# Fitting a nanobody to a lambda repressor-like protein

A phenylalanine stands out from one helix of the target, a lambda repressor-like DNA-binding protein, offering an aromatic ring for a binder to enclose. The binder is a nanobody with three binding loops, CDR1 to CDR3. All structures and binding effects described here are computed estimates, which only experiments could confirm.

Target (possibly one domain of the protein): MQTLAEIIKEYRSEHNLSLREFSNLCGVSHTYIDKIEKNRDPRNGKAVEPTLDMLEKMSFGLNLTLKELLTKLGKIQPNTQQDDELLKKVNSKEDNEVNELINRLASLDSDDKNAIKKMIDNAYYKAVNTKKE

Starting nanobody: QVQLQESGGGLVQPGGSLRLSCAASGSVSGILAMGWYRQAPGKQREQVATINGNGNTLYADSVKGRFTISRDNAKNTVYLQMNSLKPEDTAVYYCNARSLSSSGRFGESWGQGTQVTVSS

Computed backbone of the complex, before any changes:
């Protein structure tokens, strides 16, 4: 698991982006990104706590989906390795359809959300197991 | 070094649809993100929808569920499908690209803008 500060610093270094240039790419203030990077808590995750809106913007700048960023931060835990692979497969070339489904899911109650999650899990496990045929 | 050409704006009735196109040319291999911003009279330019290299998208809250950004990598073109248009969507829409040059320098490019008018 990485801190948000570590993820941002690595990305900026790999792409030779200044703090100002990265903040421009995200649409987030330069001052806020600076606070995130300077609040580098070791391993315990006690960094500045950005809102989901801010995490979405930073994930965009990092070339990640919000789910990928939240997974790297340990804020969402996939059930298994197969769940991670299914998510990547769903996010591949059909991101617009996935985003629409996520928006529809956000309007559902918890029971309906859980039922749909199980359907996704089952489809993923089936896809992985058919590879052995 | 990236040049952007918008098209597809126009006049439409409330509830109608438009599709904007933005073709990128020049040094397109370094593009990190493309998208659409808009500016209504007397207001600041605001982000509408953007798409990055991995295909991840961001939308302004006011357009979620109504607008869809997409990209054709073979044509270096992004599209904005605008459905259920409202008078509040009236603005000049600008295409934007953020890119790295071959020397690694960050840059931002803007199109000339295309007018979208949603008349009551």
């Amino acid at each position: 698991m990485q801190t948000l500060a570590e993820i941002i610093k690595e990305y900026r270094s790999e792409h030779n982006l200044s703090l100002r240039e990265f903040s421009n790419l995200c649409g987030v203030s330069h001052t806020y990104i600076d606070k995130i990077e300077k609040n580098r808590d070791p391993r315990n995750g006690k960094a500045v706590e950005p809102t989901l809106d801010m995490l979405e913007k930073m994930s965009f700048g990092l070339n990640l989906t919000l789910k990928e960023l939240l997974t790297k931060l340990g804020k969402i835990q996939p059930n298994t390795q197969q769940d991670d692979e299914l998510l990547k497969k769903v996010n591949s070339k059909e991101d617009n359809e996935v985003n629409e489904l996520i928006n529809r899911l956000a309007s559902l109650d918890s029971d309906d959300k859980n039922a749909i999650k199980k359907m996704i899990d089952n489809a993923y496990y089936k896809a992985v197991n058919t590879k052995k045929e | 070094q990236v040049q952007l050409q918008e098209s597809g704006g126009g006049l439409v009735q409330p509830g109608g649809s438009l599709r904007l196109s933005c073709a990128a040319s020049g040094s397109v291999s370094g593009i990190l993100a493309m998208g659409w911003y808009r500016q209504a009279p007397g207001k600041q330019r605001e982000q509408v929808a953007t798409i990055n290299g991995n295909g991840n998208t961001l939308y302004a809250d006011s357009v979620k569920g109504r607008f869809t950004i997409s990209r054709d990598n073979a044509k270096n073109t992004v599209y904005l499908q605008m459905n259920s248009l409202k008078p509040e969507d009236t603005a000049v829409y600008y295409c934007n690209a953020r890119s790295l040059s071959s020397s690694g320098r960050f840059g931002e490019s803007w199109g000339q803008g295309t007018q979208v008018t949603v008349s009551s």

Residues are numbered sequentially along each chain, without an antibody numbering scheme. Initially, binder A33, T50, N52 and L58 surround the target's phenylalanine, F60. CDR2 also hydrogen-bonds to target N63, while CDR3 lies across target H15, L17, E21, N24 and L25. Each step mutates the baseline, the best design so far, and is compared with it. All mutations are in the binder.

## 1. Position 32

With L to R at position 32, predicted binding comes out far weaker than for the baseline. This CDR1 leucine rests against target L25, and the mutant has no reliable bound arrangement. Arginine probably suits this hydrophobic contact poorly because its charged tip needs water or polar partners. The baseline stays.

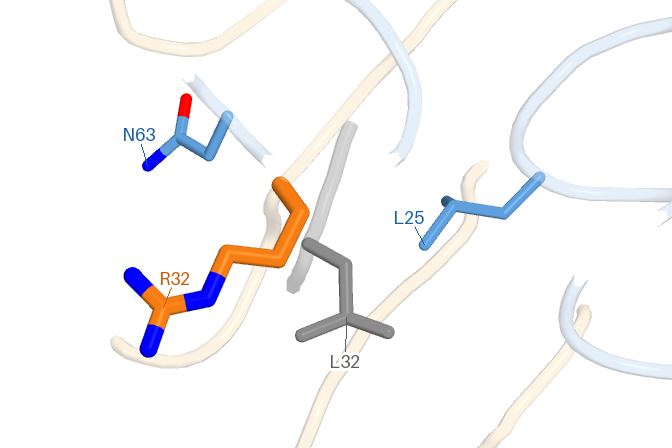
L to R at position 32 near target L25 and N63, with the old side chain gray, the new one orange and target residues blue. Each close-up shows one of several predicted models, with close polar atoms joined by dashes; a bond that most other predictions lack is treated as absent in the text.

## 2. Positions 33, 50, 51 and 52

With A to W at position 33, T to M at 50, I to F at 51 and N to L at 52, the binder is predicted to hold the target much less firmly. No convincing complex emerges. All four positions border target F60, although I51 only grazes it. Larger side chains may crowd the ring, and leucine cannot reproduce the side-chain hydrogen bonds of N52 to target N63 and the F60 backbone. The effects cannot be separated, and none of these mutations is kept.

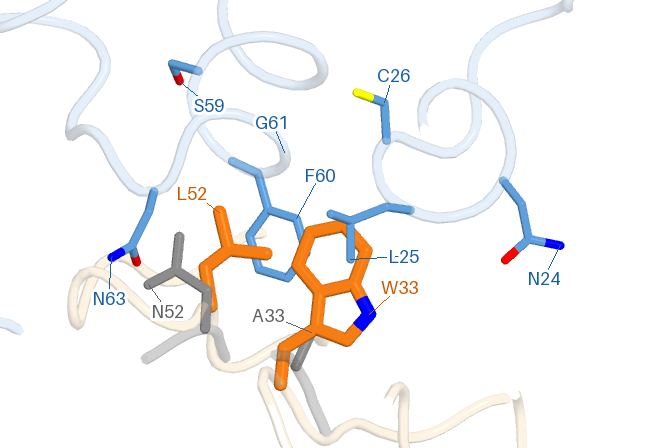
N to L at position 52 and A to W at 33, overlaid on the baseline complex near target L25, F60 and N63.

## 3. Position 104

The mutant with G to R at position 104 looks like an improvement in predicted binding. The CDR3 glycine hardly reaches target N16. Arginine lies against target H15 and N16 and donates a hydrogen bond to the backbone of target E14, while its own backbone bonds to N16. Its reach and hydrogen-bond donors appear to suit this helix end, where backbone carbonyls tend to be free. R104 joins the baseline.

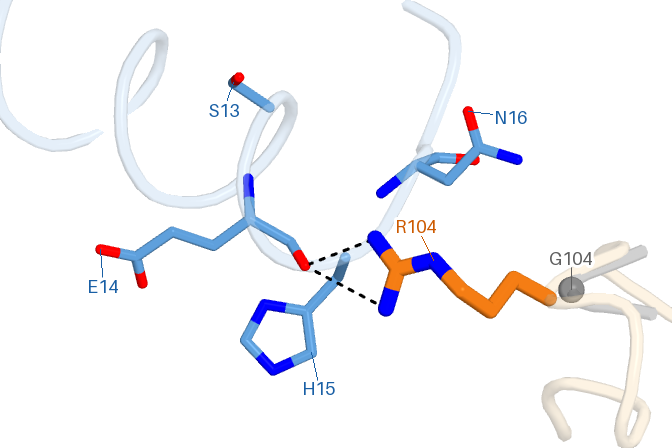
G to R at position 104 beside target S13, E14, H15 and N16.

## 4. Positions 30, 54, 56 and 98

The variant with G to S at position 30, N to L at 54, N to Y at 56 and R to E at 98 performs far worse than the baseline in prediction. Its placement on the target is uncertain. G30 has no lasting contact, but baseline N54, N56 and R98 hydrogen-bond to target N63, L64 and N24, respectively. Disturbing these together, with a charge reversal at 98, plausibly loosens two loops at once. The set is discarded.

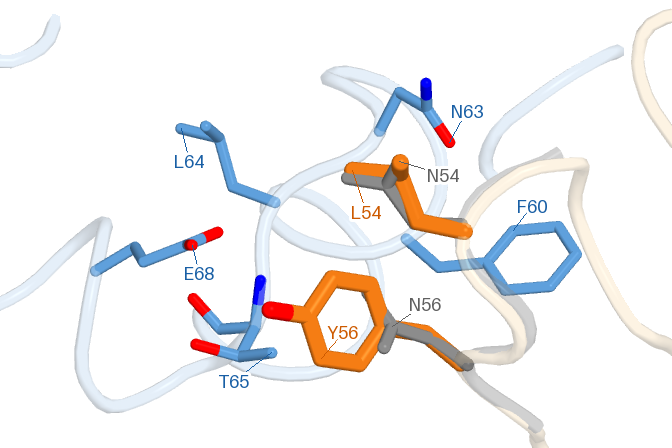
N to L at position 54 and N to Y at 56, overlaid on the baseline complex near target N63, L64 and T65.

## 5. Positions 50, 54, 56 and 106

With T to A at position 50, N to R at 54, N to L at 56 and F to Y at 106, computed binding comes out stronger. A50 still touches target F60. R54 stays against target N63 and reaches target E68 to form a salt bridge. L56 trades a hydrogen bond to target L64 for packing against target E56, S59 and F60. Y106 keeps the ring's contact with target L17 and E21 and adds a hydrogen bond to target N24. Binder N52 also gains a bond to the L64 backbone.

Charge pairing and added hydrophobic contact could both help, but no mutation can be credited alone. All four carry forward.

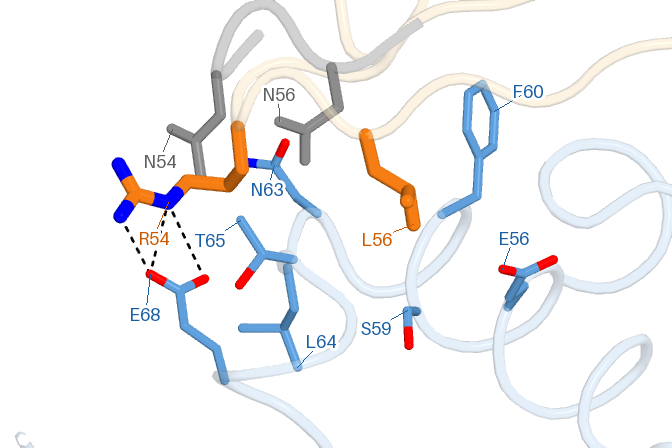
N to R at position 54 and N to L at 56 among target E56, F60, N63 and E68.

## 6. Position 100

With L to K at position 100, the modelled binder holds the target less firmly. Lysine preserves the leucine's contact with target H15 and adds a hydrogen bond to its backbone. However, binder R104 loses its bonds to target E14 and N16, and binder R54 loses one to target N63. The local gain seems to cost more elsewhere, so L100 remains.

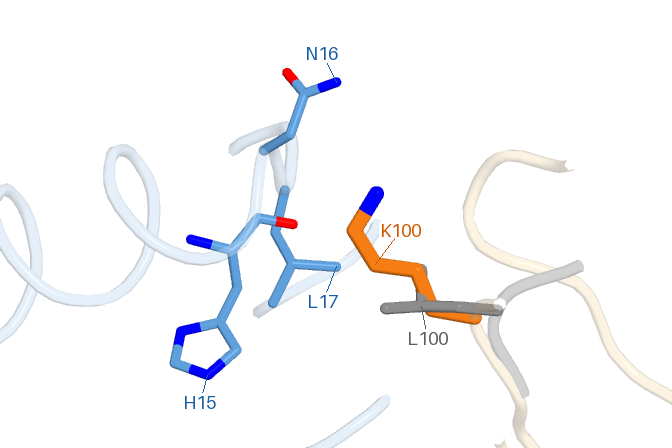
L to K at position 100 near target H15, N16 and L17, with the baseline overlaid on the mutant complex.

## 7. Positions 52 and 100

The mutant with N to D at position 52 and L to F at 100 looks like a large step backward in predicted binding. It finds no dependable fit. Baseline N52 bonds to the backbone of target F60 and L64, and aspartate lacks the side-chain NH needed to donate to backbone carbonyls. Phenylalanine may also be too bulky beside target H15. Either could be responsible, and neither is kept.

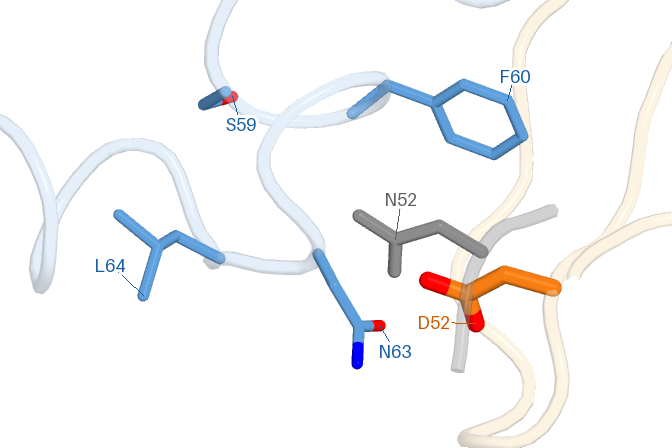
N to D at position 52 near target S59, F60, N63 and L64.

## 8. Positions 51 and 106

The variant with I to D at position 51 and Y to F at 106 is predicted to perform much worse than the baseline. No trustworthy complex is obtained. F106 lacks the hydroxyl that bonds to target N24, but earlier baselines accommodate it. Suspicion therefore falls on D51. The isoleucine scarcely meets target F60 and usually points into a nanobody's core, where a charge could destabilize CDR2. The baseline is unchanged.

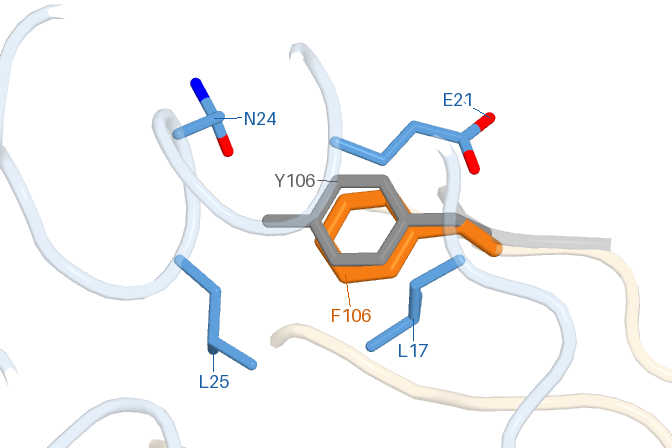
Y to F at position 106, overlaid on the baseline complex near target L17, E21, N24 and L25.

## 9. Positions 53 and 98

With G to S at position 53 and R to K at 98, predicted binding comes out stronger. Serine hydrogen-bonds to target N63, replacing glycine's backbone bond. Lysine gives up arginine's bond to the backbone of target N24 and lies against N24 and L25.

CDR2 also resettles. N52 exchanges its bond to target L64 for one to N63, R54 bonds to the N63 backbone, and L56 shifts toward target L64 and T65. This network around N63 may explain the gain, though the two mutations are not separated. Both enter the baseline.

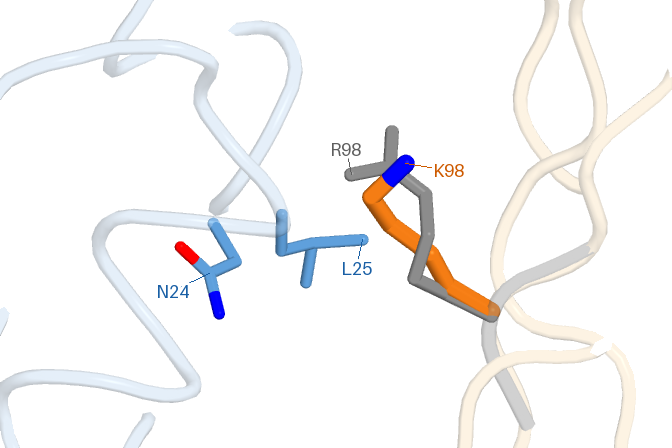
R to K at position 98 beside target N24 and L25, with the baseline overlaid on the mutant complex.

## 10. Positions 54, 56, 104 and 106

With R to N at position 54, L to Y at 56, R to G at 104 and Y to F at 106, the binder is expected to hold the target far less firmly. N54 keeps its contacts with target N63 but loses the salt bridge to target E68. Y56 touches target T65 but not L64. G104 forfeits hydrogen bonds to target S13, E14 and N16, while F106 packs much as tyrosine does.

New bonds from binder K98 and E108 to target N24 apparently cannot offset losses at both ends of the interface. The baseline stands.

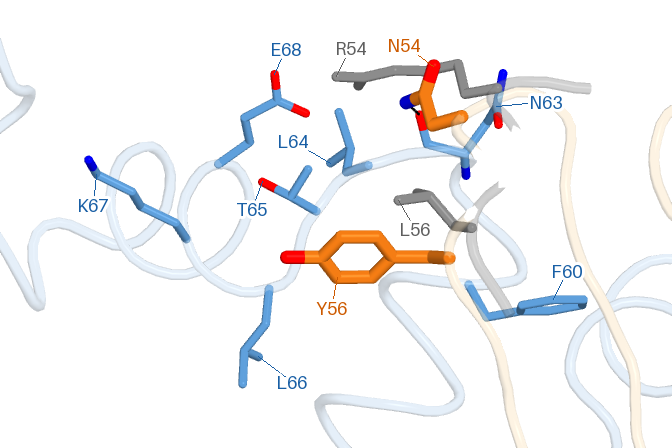
L to Y at position 56 and R to N at 54 near target N63, L64, T65 and E68.

## 11. Position 98

The mutant with K to F at position 98 looks like a step backward in computed binding. Both side chains lie against target N24 and L25. Binder R104 shifts its packing from target N16 to H15, and binder E108 gains a bond to N24. These contacts do not clearly explain the decline, although a flexible, charged chain may suit this partly polar patch better than a ring. K98 stays.

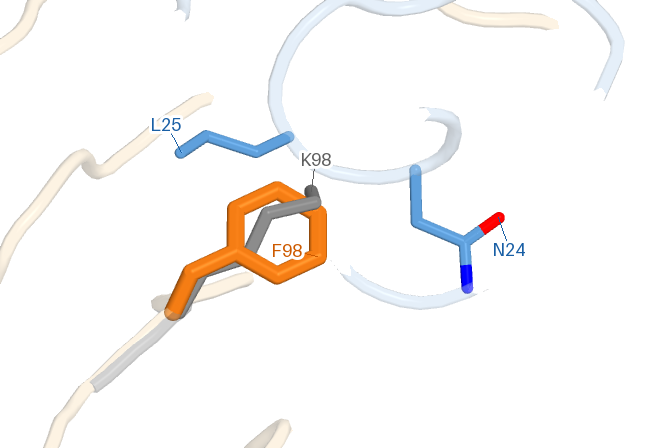
K to F at position 98 beside target N24 and L25, with the baseline overlaid on the mutant complex.

## 12. Positions 50 and 104

The variant with A to L at position 50 and R to T at 104 performs worse than the baseline in prediction. Leucine, like alanine, touches target F60. Threonine only brushes target N16, and the hydrogen bonds to S13, E14 and N16 disappear. A side chain too short for the helix end fits the lesson of step 3, though L50 may contribute. Neither is retained.

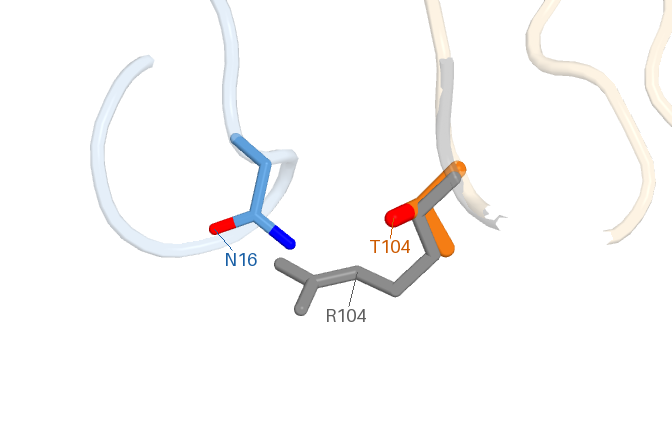
R to T at position 104 near target N16, with the baseline overlaid on the mutant complex.

## 13. Position 106

With Y to N at position 106, modelled binding comes out weaker. Tyrosine covers target L17 and E21, whereas asparagine just skims E21. Binder R104 also loses its contacts with target E14 and N16, although binder E108 gains a bond to target N24. The ring probably both covers hydrophobic surface and steadies CDR3. Y106 remains.

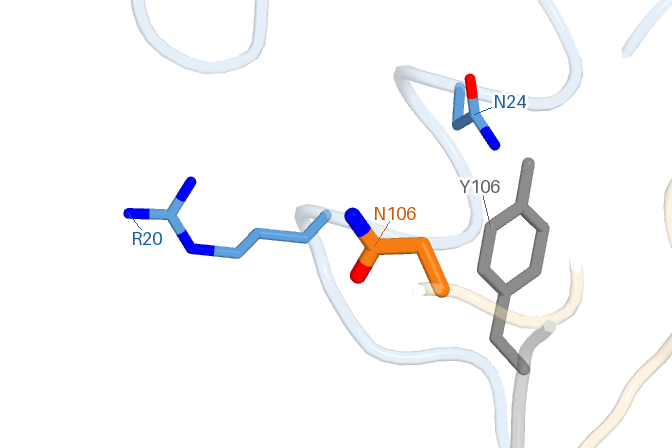
Y to N at position 106 near target R20 and N24, with the baseline overlaid on the mutant complex.

## 14. Positions 33, 54, 56 and 104

With A to M at position 33, R to A at 54, L to S at 56 and R to K at 104, the binder is predicted to hold the target much less firmly. M33 keeps contact with target F60 and, along with binder Y106, now touches target L25. However, A54 cannot bridge to target E68, and S56 makes only glancing contact with target L64 and T65. K104 retains bonds to target E14 and N16 but loses the S13 bond and the packing on N16. These losses probably add up, and the baseline is kept.

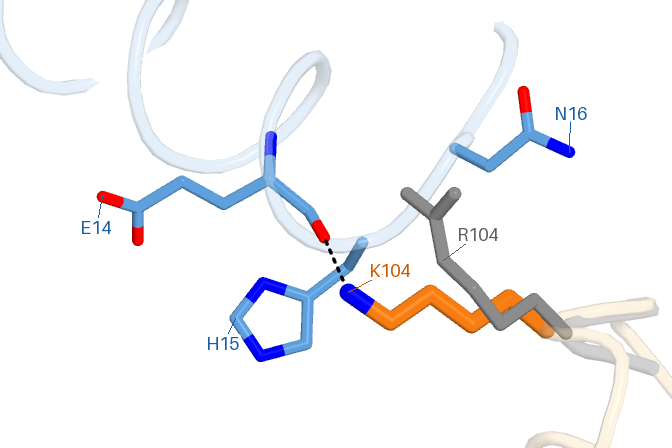
R to K at position 104 beside target E14, H15 and N16, with the baseline overlaid on the mutant complex.

## 15. Positions 98 and 100

The mutant with K to R at position 98 and L to I at 100 looks like a setback in predicted binding. Arginine still touches target L25 and adds hydrogen bonds to the backbone of N24 and L25. Isoleucine, which branches closer to the main chain than leucine, contacts target L17 instead of H15. Leaving H15 may outweigh the new bonds, but the pair does not isolate a cause. Neither mutation is adopted.

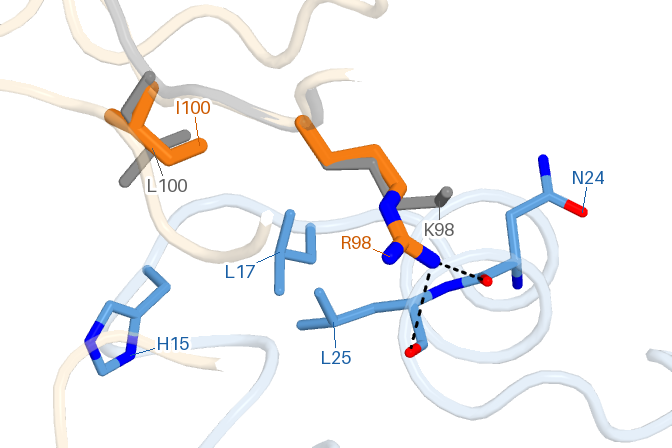
K to R at position 98 and L to I at 100 near target H15, L17, N24 and L25, with the baseline overlaid on the mutant complex.

## The resulting design

The best design overall comes from step 9 and carries A50, S53, R54, L56, K98, R104 and Y106. It is predicted to bind far better than the starting nanobody, with a confidently modelled interface. One possible liability is that binder framework residue D61 lies near the like-charged target D53.

Final nanobody: QVQLQESGGGLVQPGGSLRLSCAASGSVSGILAMGWYRQAPGKQREQVAAINSRGLTLYADSVKGRFTISRDNAKNTVYLQMNSLKPEDTAVYYCNAKSLSSSRRYGESWGQGTQVTVSS

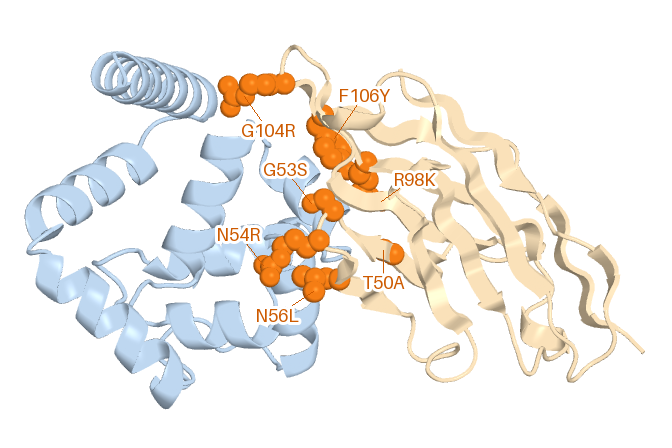
The final complex, with the target pale blue, the binder pale orange and side chains that differ from the start as orange spheres.

## What this target wants

Around target F60, the predictions favor small side chains at binder positions 33 and 50, with leucine at 58 alongside. Target N63 is best served by hydrogen-bonding partners in N52, S53 and R54. The arginine also reaches target E68, while binder L56 covers target L64 and T65. Much of this CDR2 evidence comes from combined mutations.

Single mutations give clearer guidance elsewhere. They favor leucine at 32 against target L25, leucine at 100 against target H15, and arginine at 104 for the backbone of target S13, E14 and N16. They also favor an aromatic ring at 106 over target L17 and E21, and lysine over phenylalanine at 98.

The predictions argue against a positive charge at 32 or 100 and short side chains at 104 or 106. More tentatively, they discourage added bulk around target F60 and acidic residues at 51, 52 or 98. An extra hydrogen bond is best judged together with the contacts it displaces.